# Tuning an antibody Fv against a PqqD family protein

The target, a PqqD family protein from unclassified Theionarchaea: MIPERREDVICREEEFGAIIFDPEAGRMHKINKTGLFIWNLCDGKTDVDAIAETLAESEEESSAPVKDAVKAFLKDMNERKLIRWH

The starting antibody Fv, heavy and light variable domains: VH: EVQLVESGGGLVKPGGSLRLSCAASGFTISSSVMHWVRQTPEKRLEWVATITARSGETYFPDSVKGRFTISRDNAKNSLYLQMNSLRAEDTAVYYCARTGYDYESGKFYSMDVWGQGTTVTVSS VL: DIVMTQTPLSLSVTPGQPASISCKSSQRDGKGVQSLNLNWYLQKPGQSPQLLIYYISNRASGVPDRFSGSGSGTDFTLKISRVEAEDVGVYYCMQDIQSRITFGGGTKVEIK

Co-folded model of the target and the binder:
């Protein structure tokens, strides 16, 4: 499964991570630096396993525990209608 | 000067229908997220409908889904709530509200403008 | 449905004294994500609700700095550092998660 950010969602990077603006719904979401890292990989071309491997390498951890965290984050983004799946 | 004015409230029998109107001034209604919120006689606030800005997708709580419809008329700069199959528990003051967006700050002001309300009474 | 629980249900406050209102959500934000759509409204007697605090801690235009909001996760607080007569009314918290908006039950603030 391959996540992709909605085109109309605006991401403003901040020192703590980022603020995501959803103008269609009139909502704002705060994500931390790890969330921003995952968010930037939601390009419609990188599957969940590849995202987890990239994050695990960046944090010097095994990819299996990181994969569960990535899945939980993406599930939450999907429930907020901020991404779609391919 | 941003303003919302509701109208169309009244007394209606259970099972009946009523259409509420909300006239907007000082902003373009189609560029904002718009809501209907009701206040019960017990002073509880209950959200009843939302229409999104550009796409016009609509959302409702289960308590009114299938009975209420939200719409807008851009030419009249107006928001509507069609209420069907009314029940006694729908008795409330109905407000329209907008969620404003400030492009310079990049912030949404959730329900930053409310109307004065219109009263709906559902009684035998 | 998401339940927003406010406590206390009412406050009777001596003018000039602080007040604190709690709002607790039955649903948590996801890991690494915080919804900023937690707001506070004041309904003064005979008036419609007005936006007081948006996005947890930001004061709306014209709101005095004696009002402050805070919180994270499921626990949110509105504080009034020095209650004045004009602060009388019912305070509501509100959240918007997953396109479902819910309000707290309200906290009535009166002057003693």
């Amino acid at each position: 499964m391959i996540p992709e950010r909605r085109e109309d969602v605006i991401c403003r990077e901040e020192e703590f991570g980022a603020i995501i603006f959803d103008p269609e719904a009139g909502r704002m979401h705060k994500i931390n630096k790890t969330g921003l890292f995952i968010w930037n990989l939601c390009d419609g071309k990188t599957d969940v396993d590849a995202i987890a491997e990239t994050l695990a390498e960046s944090e010097e951890e095994s990819s299996a525990p990181v994969k569960d965290a990535v899945k939980a984050f993406l599930k939450d983004m999907n429930e907020r209608k901020l991404i779609r799946w391919h | 000067e941003v303003q919302l004015v509701e109208s169309g409230g009244g007394l209606v029998k259970p099972g009946g229908s009523l259409r509420l109107s909300c006239a907007a001034s000082g902003f373009t209604i189609s560029s904002s997220v718009m809501h209907w919120v009701r206040q019960t006689p017990e002073k509880r606030l209950e959200w009843v409908a939302t229409i999104t800005a550009r796409s016009g997708e609509t959302y409702f709580p289960d308590s009114v889904k299938g009975r209420f419809t939200i719409s807008r008329d851009n030419a009249k700069n107006s928001l509507y709530l069609q209420m069907n199959s009314l029940r006694a528990e729908d008795t409330a003051v109905y407000y329209c509200a907008r969620t404003g967006y400030d492009y310079e700050s990049g912030k949404f002001y959730s329900m930053d403008v409310w109307g004065q309300g219109t009263t709906v009474t559902v009684s035998s | 449905d998401i339940v927003m629980t406010q406590t206390p249900l009412s406050l009777s406050v001596t003018p000039g004294q602080p007040a604190s209102i709690s709002c607790k959500s039955s649903q948590r934000d996801g890991k690494g994500v915080q919804s900023l759509n937690l707001n506070w409204y004041l309904q003064k007697p005979g008036q419609s609700p007005q936006l007081l605090i948006y996005y947890i801690s930001n004061r709306a235009s014209g709101v005095p700095d004696r009002f402050s909001g805070s919180g994270s996760g499921t626990d949110f607080t509105l504080k009034i550092s020095r209650v004045e007569a004009e602060d009388v009314g019912v305070y509501y918290c509100m959240q918007d998660i997953q396109s479902r908006i819910t309000f707290g039950g309200g906290t009535k603030v009166e002057i003693k």

The site covered a target loop around Glu24, the strand from Gly26 to Asn32, and a helical face bearing Phe73, Asp76 and Arg80. The heavy chain held the loop, CDR-L1 ran along the strand and reached the helical face, and CDR-L3 met Arg27.

Numbering is sequential along each chain. Antibody residues are marked heavy or light, and unmarked residues belong to the target. All structures and outcomes here were computed, not measured. Each mutant was compared with the baseline, the best design up to that point.

## CDR-H2 and the tip of CDR-L1

Changing heavy serine 55 to arginine and light glycine 32 to phenylalanine was predicted to stabilize the complex. The arginine gave up serine's side-chain hydrogen bond to Glu24 but rested against that residue and reached Asp8 for a salt bridge, despite the nearby positive charge of Arg6. Light Phe32 kept the backbone hydrogen bond to Asn32 and laid its ring against Asn32, Thr34, Ala69 and Phe73, a surface glycine could not cover. Either change could have contributed, and both entered the baseline.

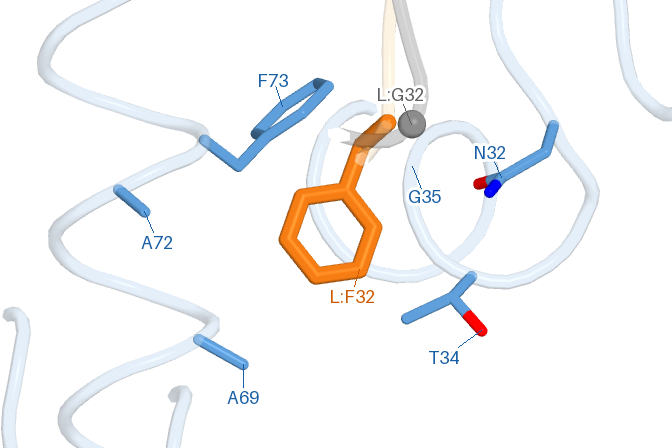
Light glycine 32 to phenylalanine near Asn32, Ala69 and Phe73, with the old residue gray, the new one orange and the target blue. Here and below, any dashes link polar atoms that lie close in one sampled model; only those that persist from model to model count as bonds in the text.

For light lysine 31 to tyrosine with light phenylalanine 32 to isoleucine, the predicted effect was negative. The tyrosine only grazed Asp76, much as lysine had. The isoleucine still met Asn32 and Phe73 but lost Thr34 and Ala69, suggesting that a compact hydrophobic side chain could not span this patch as a ring did.

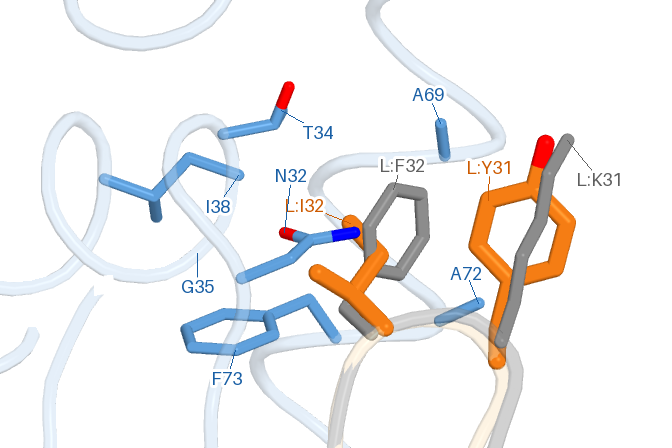
Light lysine 31 to tyrosine and light phenylalanine 32 to isoleucine, beside Asn32, Thr34, Ala69 and Phe73.

## CDR-H3 and CDR-L3

Heavy phenylalanine 108 to tyrosine, paired with light serine 99 to threonine, was predicted to be neutral. The tyrosine hydrogen-bonded to the Pro23 backbone but lost contact with Asp22 and Met28, while the threonine lacked serine's hydrogen bond to Arg27. Gains and losses may have cancelled, and the baseline stood.

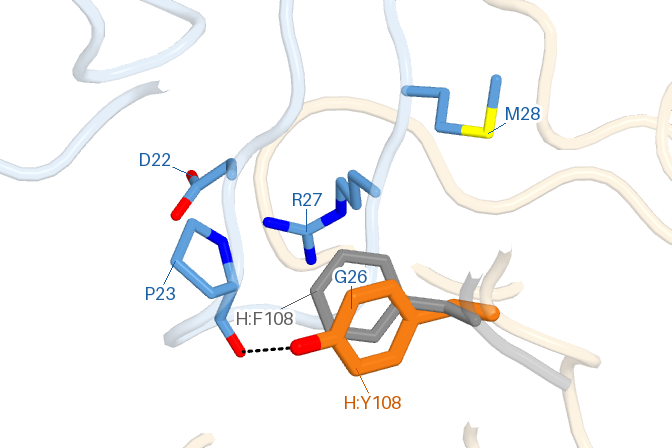
Heavy phenylalanine 108 to tyrosine, with Asp22, Pro23, Gly26 and Met28.

Alone, heavy phenylalanine 108 to tyrosine left predicted binding about the same and was not kept. The ring stayed on Pro23 and Gly26, exchanging Asp22 and Met28 for Phe21 and Arg27. Either aromatic residue seemed to fit.

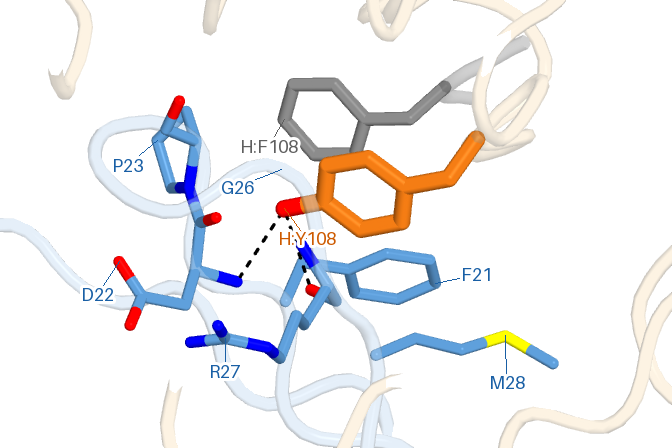
Heavy phenylalanine 108 to tyrosine, with Phe21, Pro23, Gly26 and Arg27.

Light serine 99 to threonine, by itself, had no appreciable predicted effect and was also set aside. Contact with Lys81 replaced the hydrogen bond to Arg27, apparently an even trade.

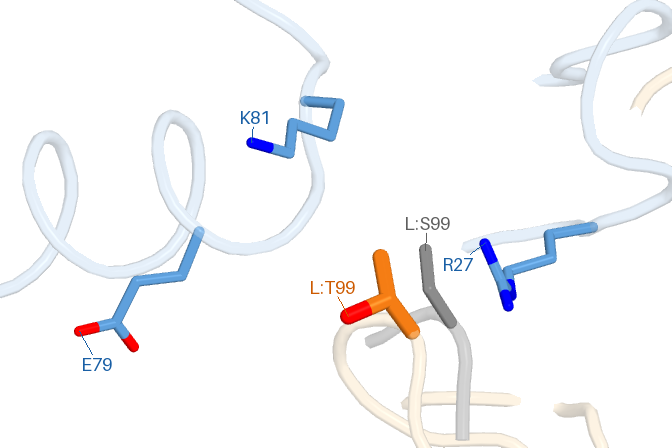
Light serine 99 to threonine, near Arg27, Glu79 and Lys81.

## CDR-H2 and the patch around Phe73

The mutant combining heavy arginine 55 to serine with light phenylalanine 32 to tyrosine was predicted to be neutral, leaving the baseline unchanged. Serine lost the Asp8 salt bridge and recovered its side-chain hydrogen bond to Glu24, while tyrosine reproduced phenylalanine's contacts. This hinted that the ring mattered more than the arginine, although neither was tested alone.

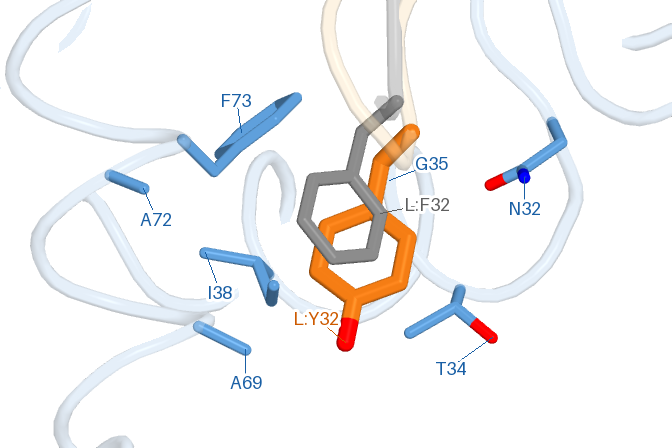
Light phenylalanine 32 to tyrosine, among Asn32, Thr34, Ala69 and Phe73.

Changing light lysine 31 to proline was predicted to improve binding, and this mutant became the baseline. Lysine had only brushed Asn32 and Asp76, whereas proline sat against Ala72 and Phe73. Its neighbors gained too: the light Gly30 backbone hydrogen-bonded to Asp76, and light Phe32 reached Gly35 and Ile38. Proline probably both supplied a nonpolar surface and restricted the loop to a suitable shape.

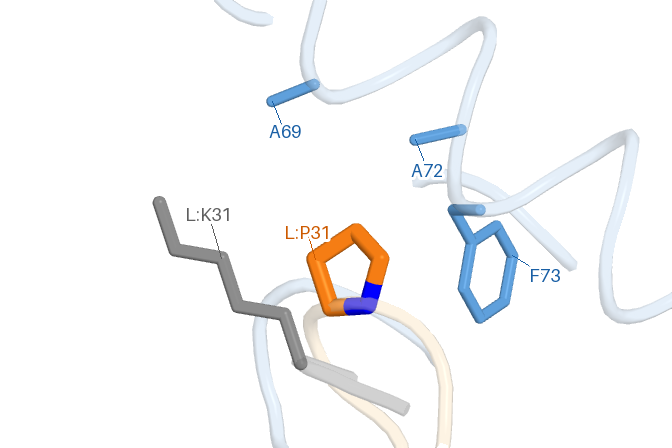
Light lysine 31 to proline, beside Ala69, Ala72 and Phe73.

## The Glu24 loop and the adjoining strand

Heavy alanine 53 to asparagine with light aspartate 96 to tryptophan was predicted to be strongly deleterious. In the baseline, heavy Ala53 shared a backbone hydrogen bond with Glu24, and light Asp96 held Arg27 through a salt bridge and a backbone hydrogen bond. The mutant could not be placed reliably on the target, so loss of that charge pair was only a plausible explanation.

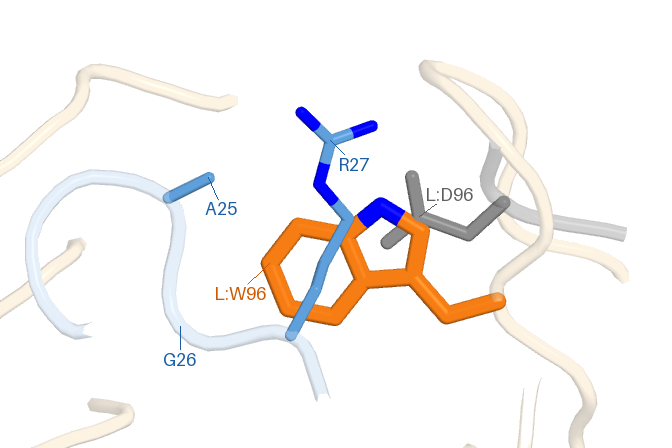
Light aspartate 96 to tryptophan, with Ala25, Gly26 and Arg27.

Heavy valine 33 to threonine plus light aspartate 96 to glutamate was predicted to destabilize the complex greatly. Again, no dependable binding geometry emerged. Glutamate kept the charge but may have been too long for the Arg27 pairing, and threonine added polarity where valine had touched Ala25. Either conservative change could have been responsible.

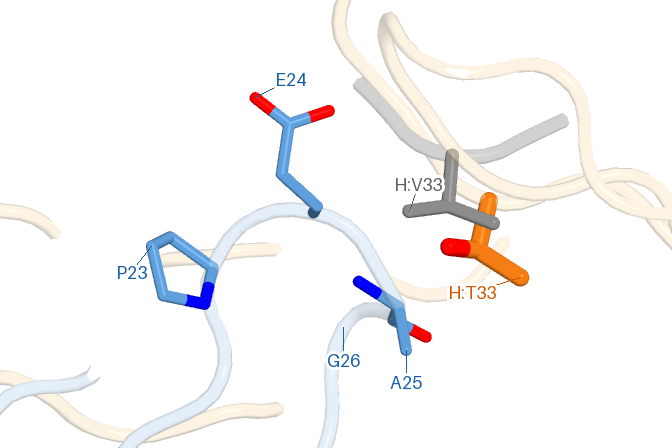
Heavy valine 33 to threonine, near Pro23, Glu24 and Ala25.

Changing light valine 33 to tryptophan and light isoleucine 97 to glutamate was predicted to impair binding. Tryptophan extended valine's Phe73 contact to Ile31, Asp76, Met77 and Arg80, and hydrogen-bonded to Asp76. Glutamate formed a salt bridge with Arg80, which isoleucine had scarcely reached. However, light Gly30 lost its bond to Asp76, and light Pro31 left Ala72 and Phe73. The bulky ring may have displaced the loop tip, costing more than the new contacts returned.

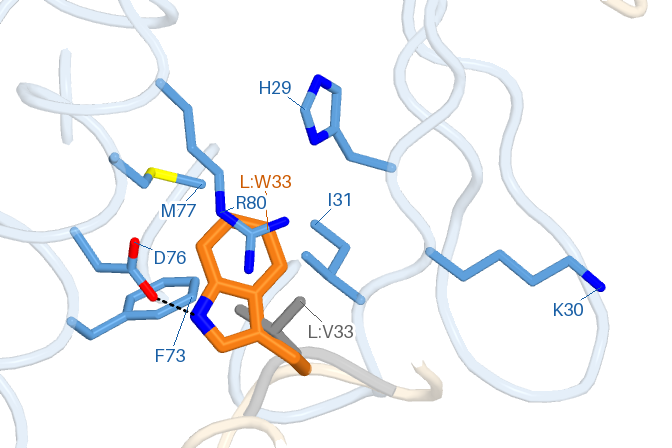
Light valine 33 to tryptophan, among Ile31, Phe73, Asp76, Met77 and Arg80.

With heavy arginine 54 to glutamine and light aspartate 96 to lysine, the predicted effect was strongly negative. The antibody adopted a different pose: the glutamine met Glu57 instead of Glu24, and the lysine paired with Glu60. A positive charge facing Arg27 would be repelled, which may have disfavored the original arrangement.

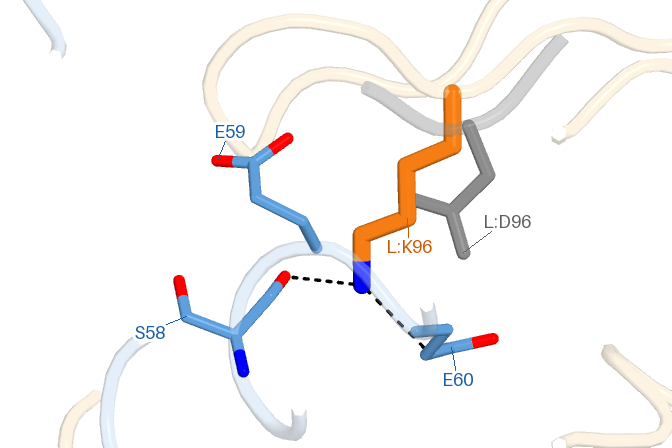
Light aspartate 96 to lysine near Ser58, Glu59 and Glu60, with the old binder laid onto the new pose.

Light glutamine 34 to tryptophan, together with light aspartate 96 to leucine, was predicted to impair binding severely. The glutamine had lain against Lys30 and Asn32, pairing backbones with Lys30, and leucine could not replace the salt bridge to Arg27. The modelled complex was too uncertain to interpret. Every replacement of light Asp96 had now fared very poorly, though always alongside another change.

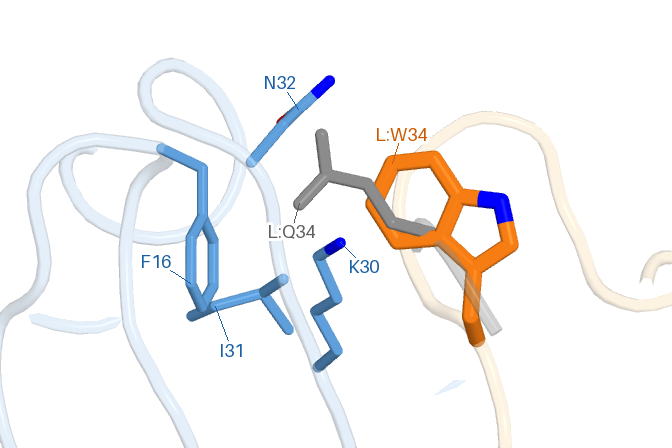
Light glutamine 34 to tryptophan, with Phe16, Lys30, Ile31 and Asn32.

Heavy threonine 52 to serine with light phenylalanine 32 to glycine was predicted to be highly deleterious. Serine preserved threonine's contacts with Glu24. Glycine kept the backbone bond to Asn32 but lost all the ring's packing, and light Pro31 slipped off Phe73. The missing ring was therefore the likelier cause.

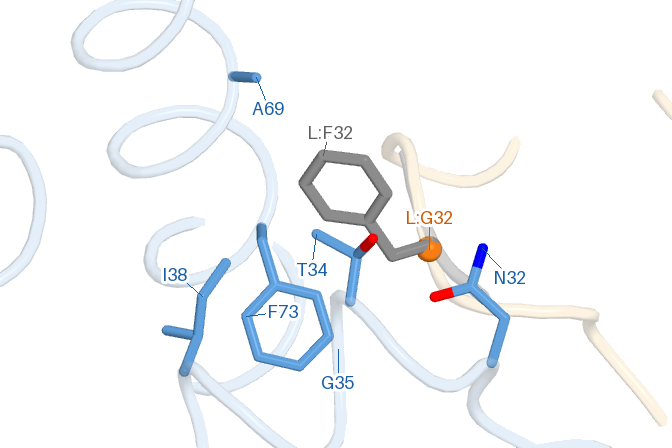
Light phenylalanine 32 to glycine, beside Asn32, Gly35, Ile38 and Phe73.

## Either side of Arg27

Heavy phenylalanine 108 to tyrosine and light serine 99 to threonine, now on the baseline containing light Pro31, were predicted to be beneficial, and both were kept. The tyrosine retained Pro23, Gly26 and Arg27 but lost Asp22, while the threonine settled against Lys81. Light Gln98 gained a backbone hydrogen bond to Arg27, and light Pro31 reached Ala69. Since this pair had been neutral earlier, its benefit may have depended on the proline, although the contacts did not clearly show how.

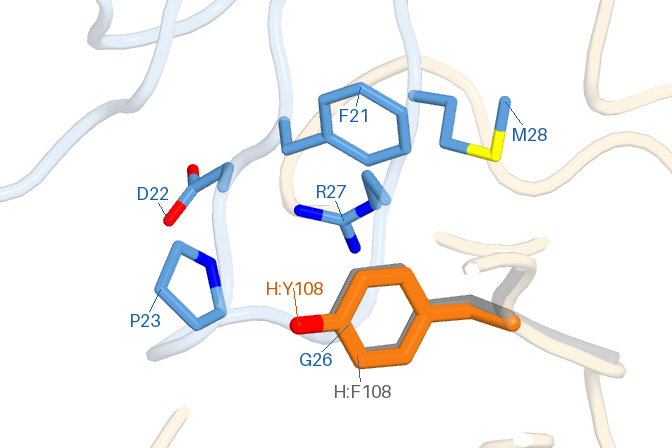
Heavy phenylalanine 108 to tyrosine, near Asp22, Pro23, Gly26 and Arg27.

## The light chain along the helical face

Light valine 33 to glutamate with light glutamine 98 to histidine had a large negative predicted effect. Histidine preserved glutamine's contacts and added Arg80. Glutamate abandoned valine's packing on Ile31 and Met77 and lay close to Asp76, which lost its bond to light Gly30. Repulsion between the acids and lost hydrophobic contact were the probable causes.

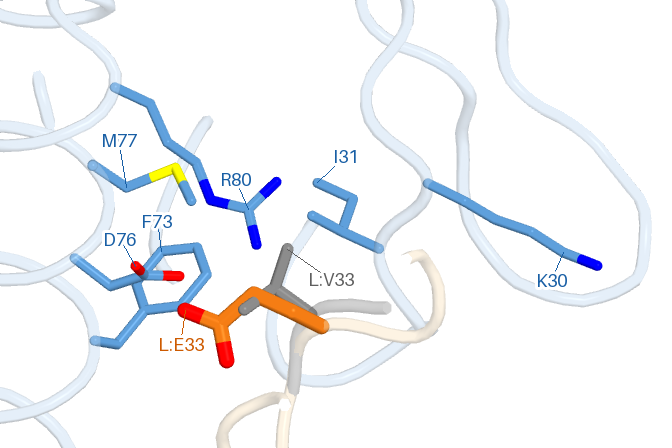
Light valine 33 to glutamate, with Ile31, Phe73, Asp76 and Met77.

Changing light proline 31 to valine and light asparagine 37 to aspartate was predicted to destabilize the complex sharply. Valine kept Ala72 but lost Ala69 and Phe73, while light position 37 hardly contacted the target before or after. Backbone hydrogen bonds vanished from light Gly30 to Asp76 and from light Asp96 and light Gln98 to Arg27. A looser loop, the added charge or both may have unsettled the light chain.

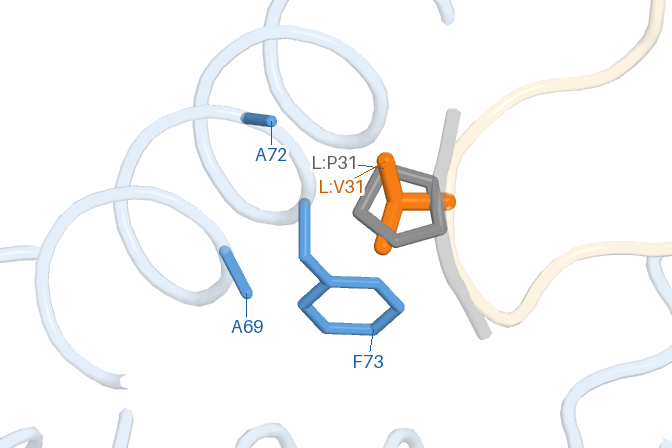
Light proline 31 to valine, beside Ala69, Ala72 and Phe73.

## The whole interface

The best design carried heavy Arg55 and heavy Tyr108 with light Pro31, light Phe32 and light Thr99, and was predicted to bind far better than the starting Fv.

Its sequence: VH: EVQLVESGGGLVKPGGSLRLSCAASGFTISSSVMHWVRQTPEKRLEWVATITARRGETYFPDSVKGRFTISRDNAKNSLYLQMNSLRAEDTAVYYCARTGYDYESGKYYSMDVWGQGTTVTVSS VL: DIVMTQTPLSLSVTPGQPASISCKSSQRDGPFVQSLNLNWYLQKPGQSPQLLIYYISNRASGVPDRFSGSGSGTDFTLKISRVEAEDVGVYYCMQDIQTRITFGGGTKVEIK

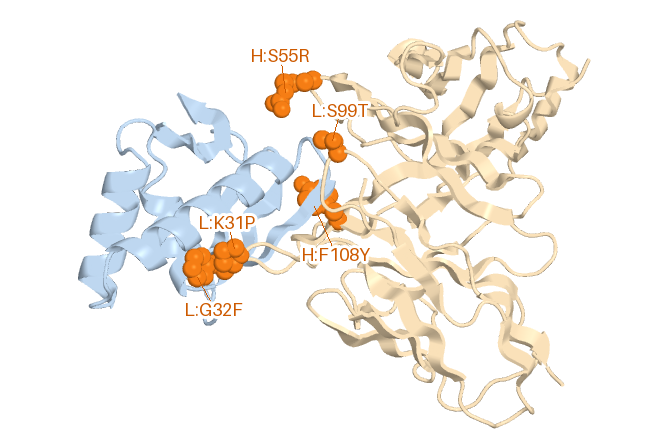
The final complex, with the target pale blue, the binder pale orange and side chains that differ from the start as orange spheres.

The predictions favored a CDR-L1 fitted closely to the nonpolar patch around Phe73: proline at light 31, an aromatic ring at light 32 and a modest hydrophobic residue such as valine at light 33. They also favored keeping aspartate at light 96 opposite Arg27, the backbone bonds to Lys30, Asn32 and Asp76, and the hydrogen bonds from CDR-H2 to Glu24. Heavy 55 appeared more tolerant, and tyrosine at heavy 108 with threonine at light 99 helped only once the proline was present.

Designs that shrank light 32, put bulk or negative charge at light 33, or replaced light Pro31 or light Asp96 were disfavored, with the caveat that these changes all came in pairs. Extra contacts brought no predicted benefit when the tip of CDR-L1 lost its hold on the helical face.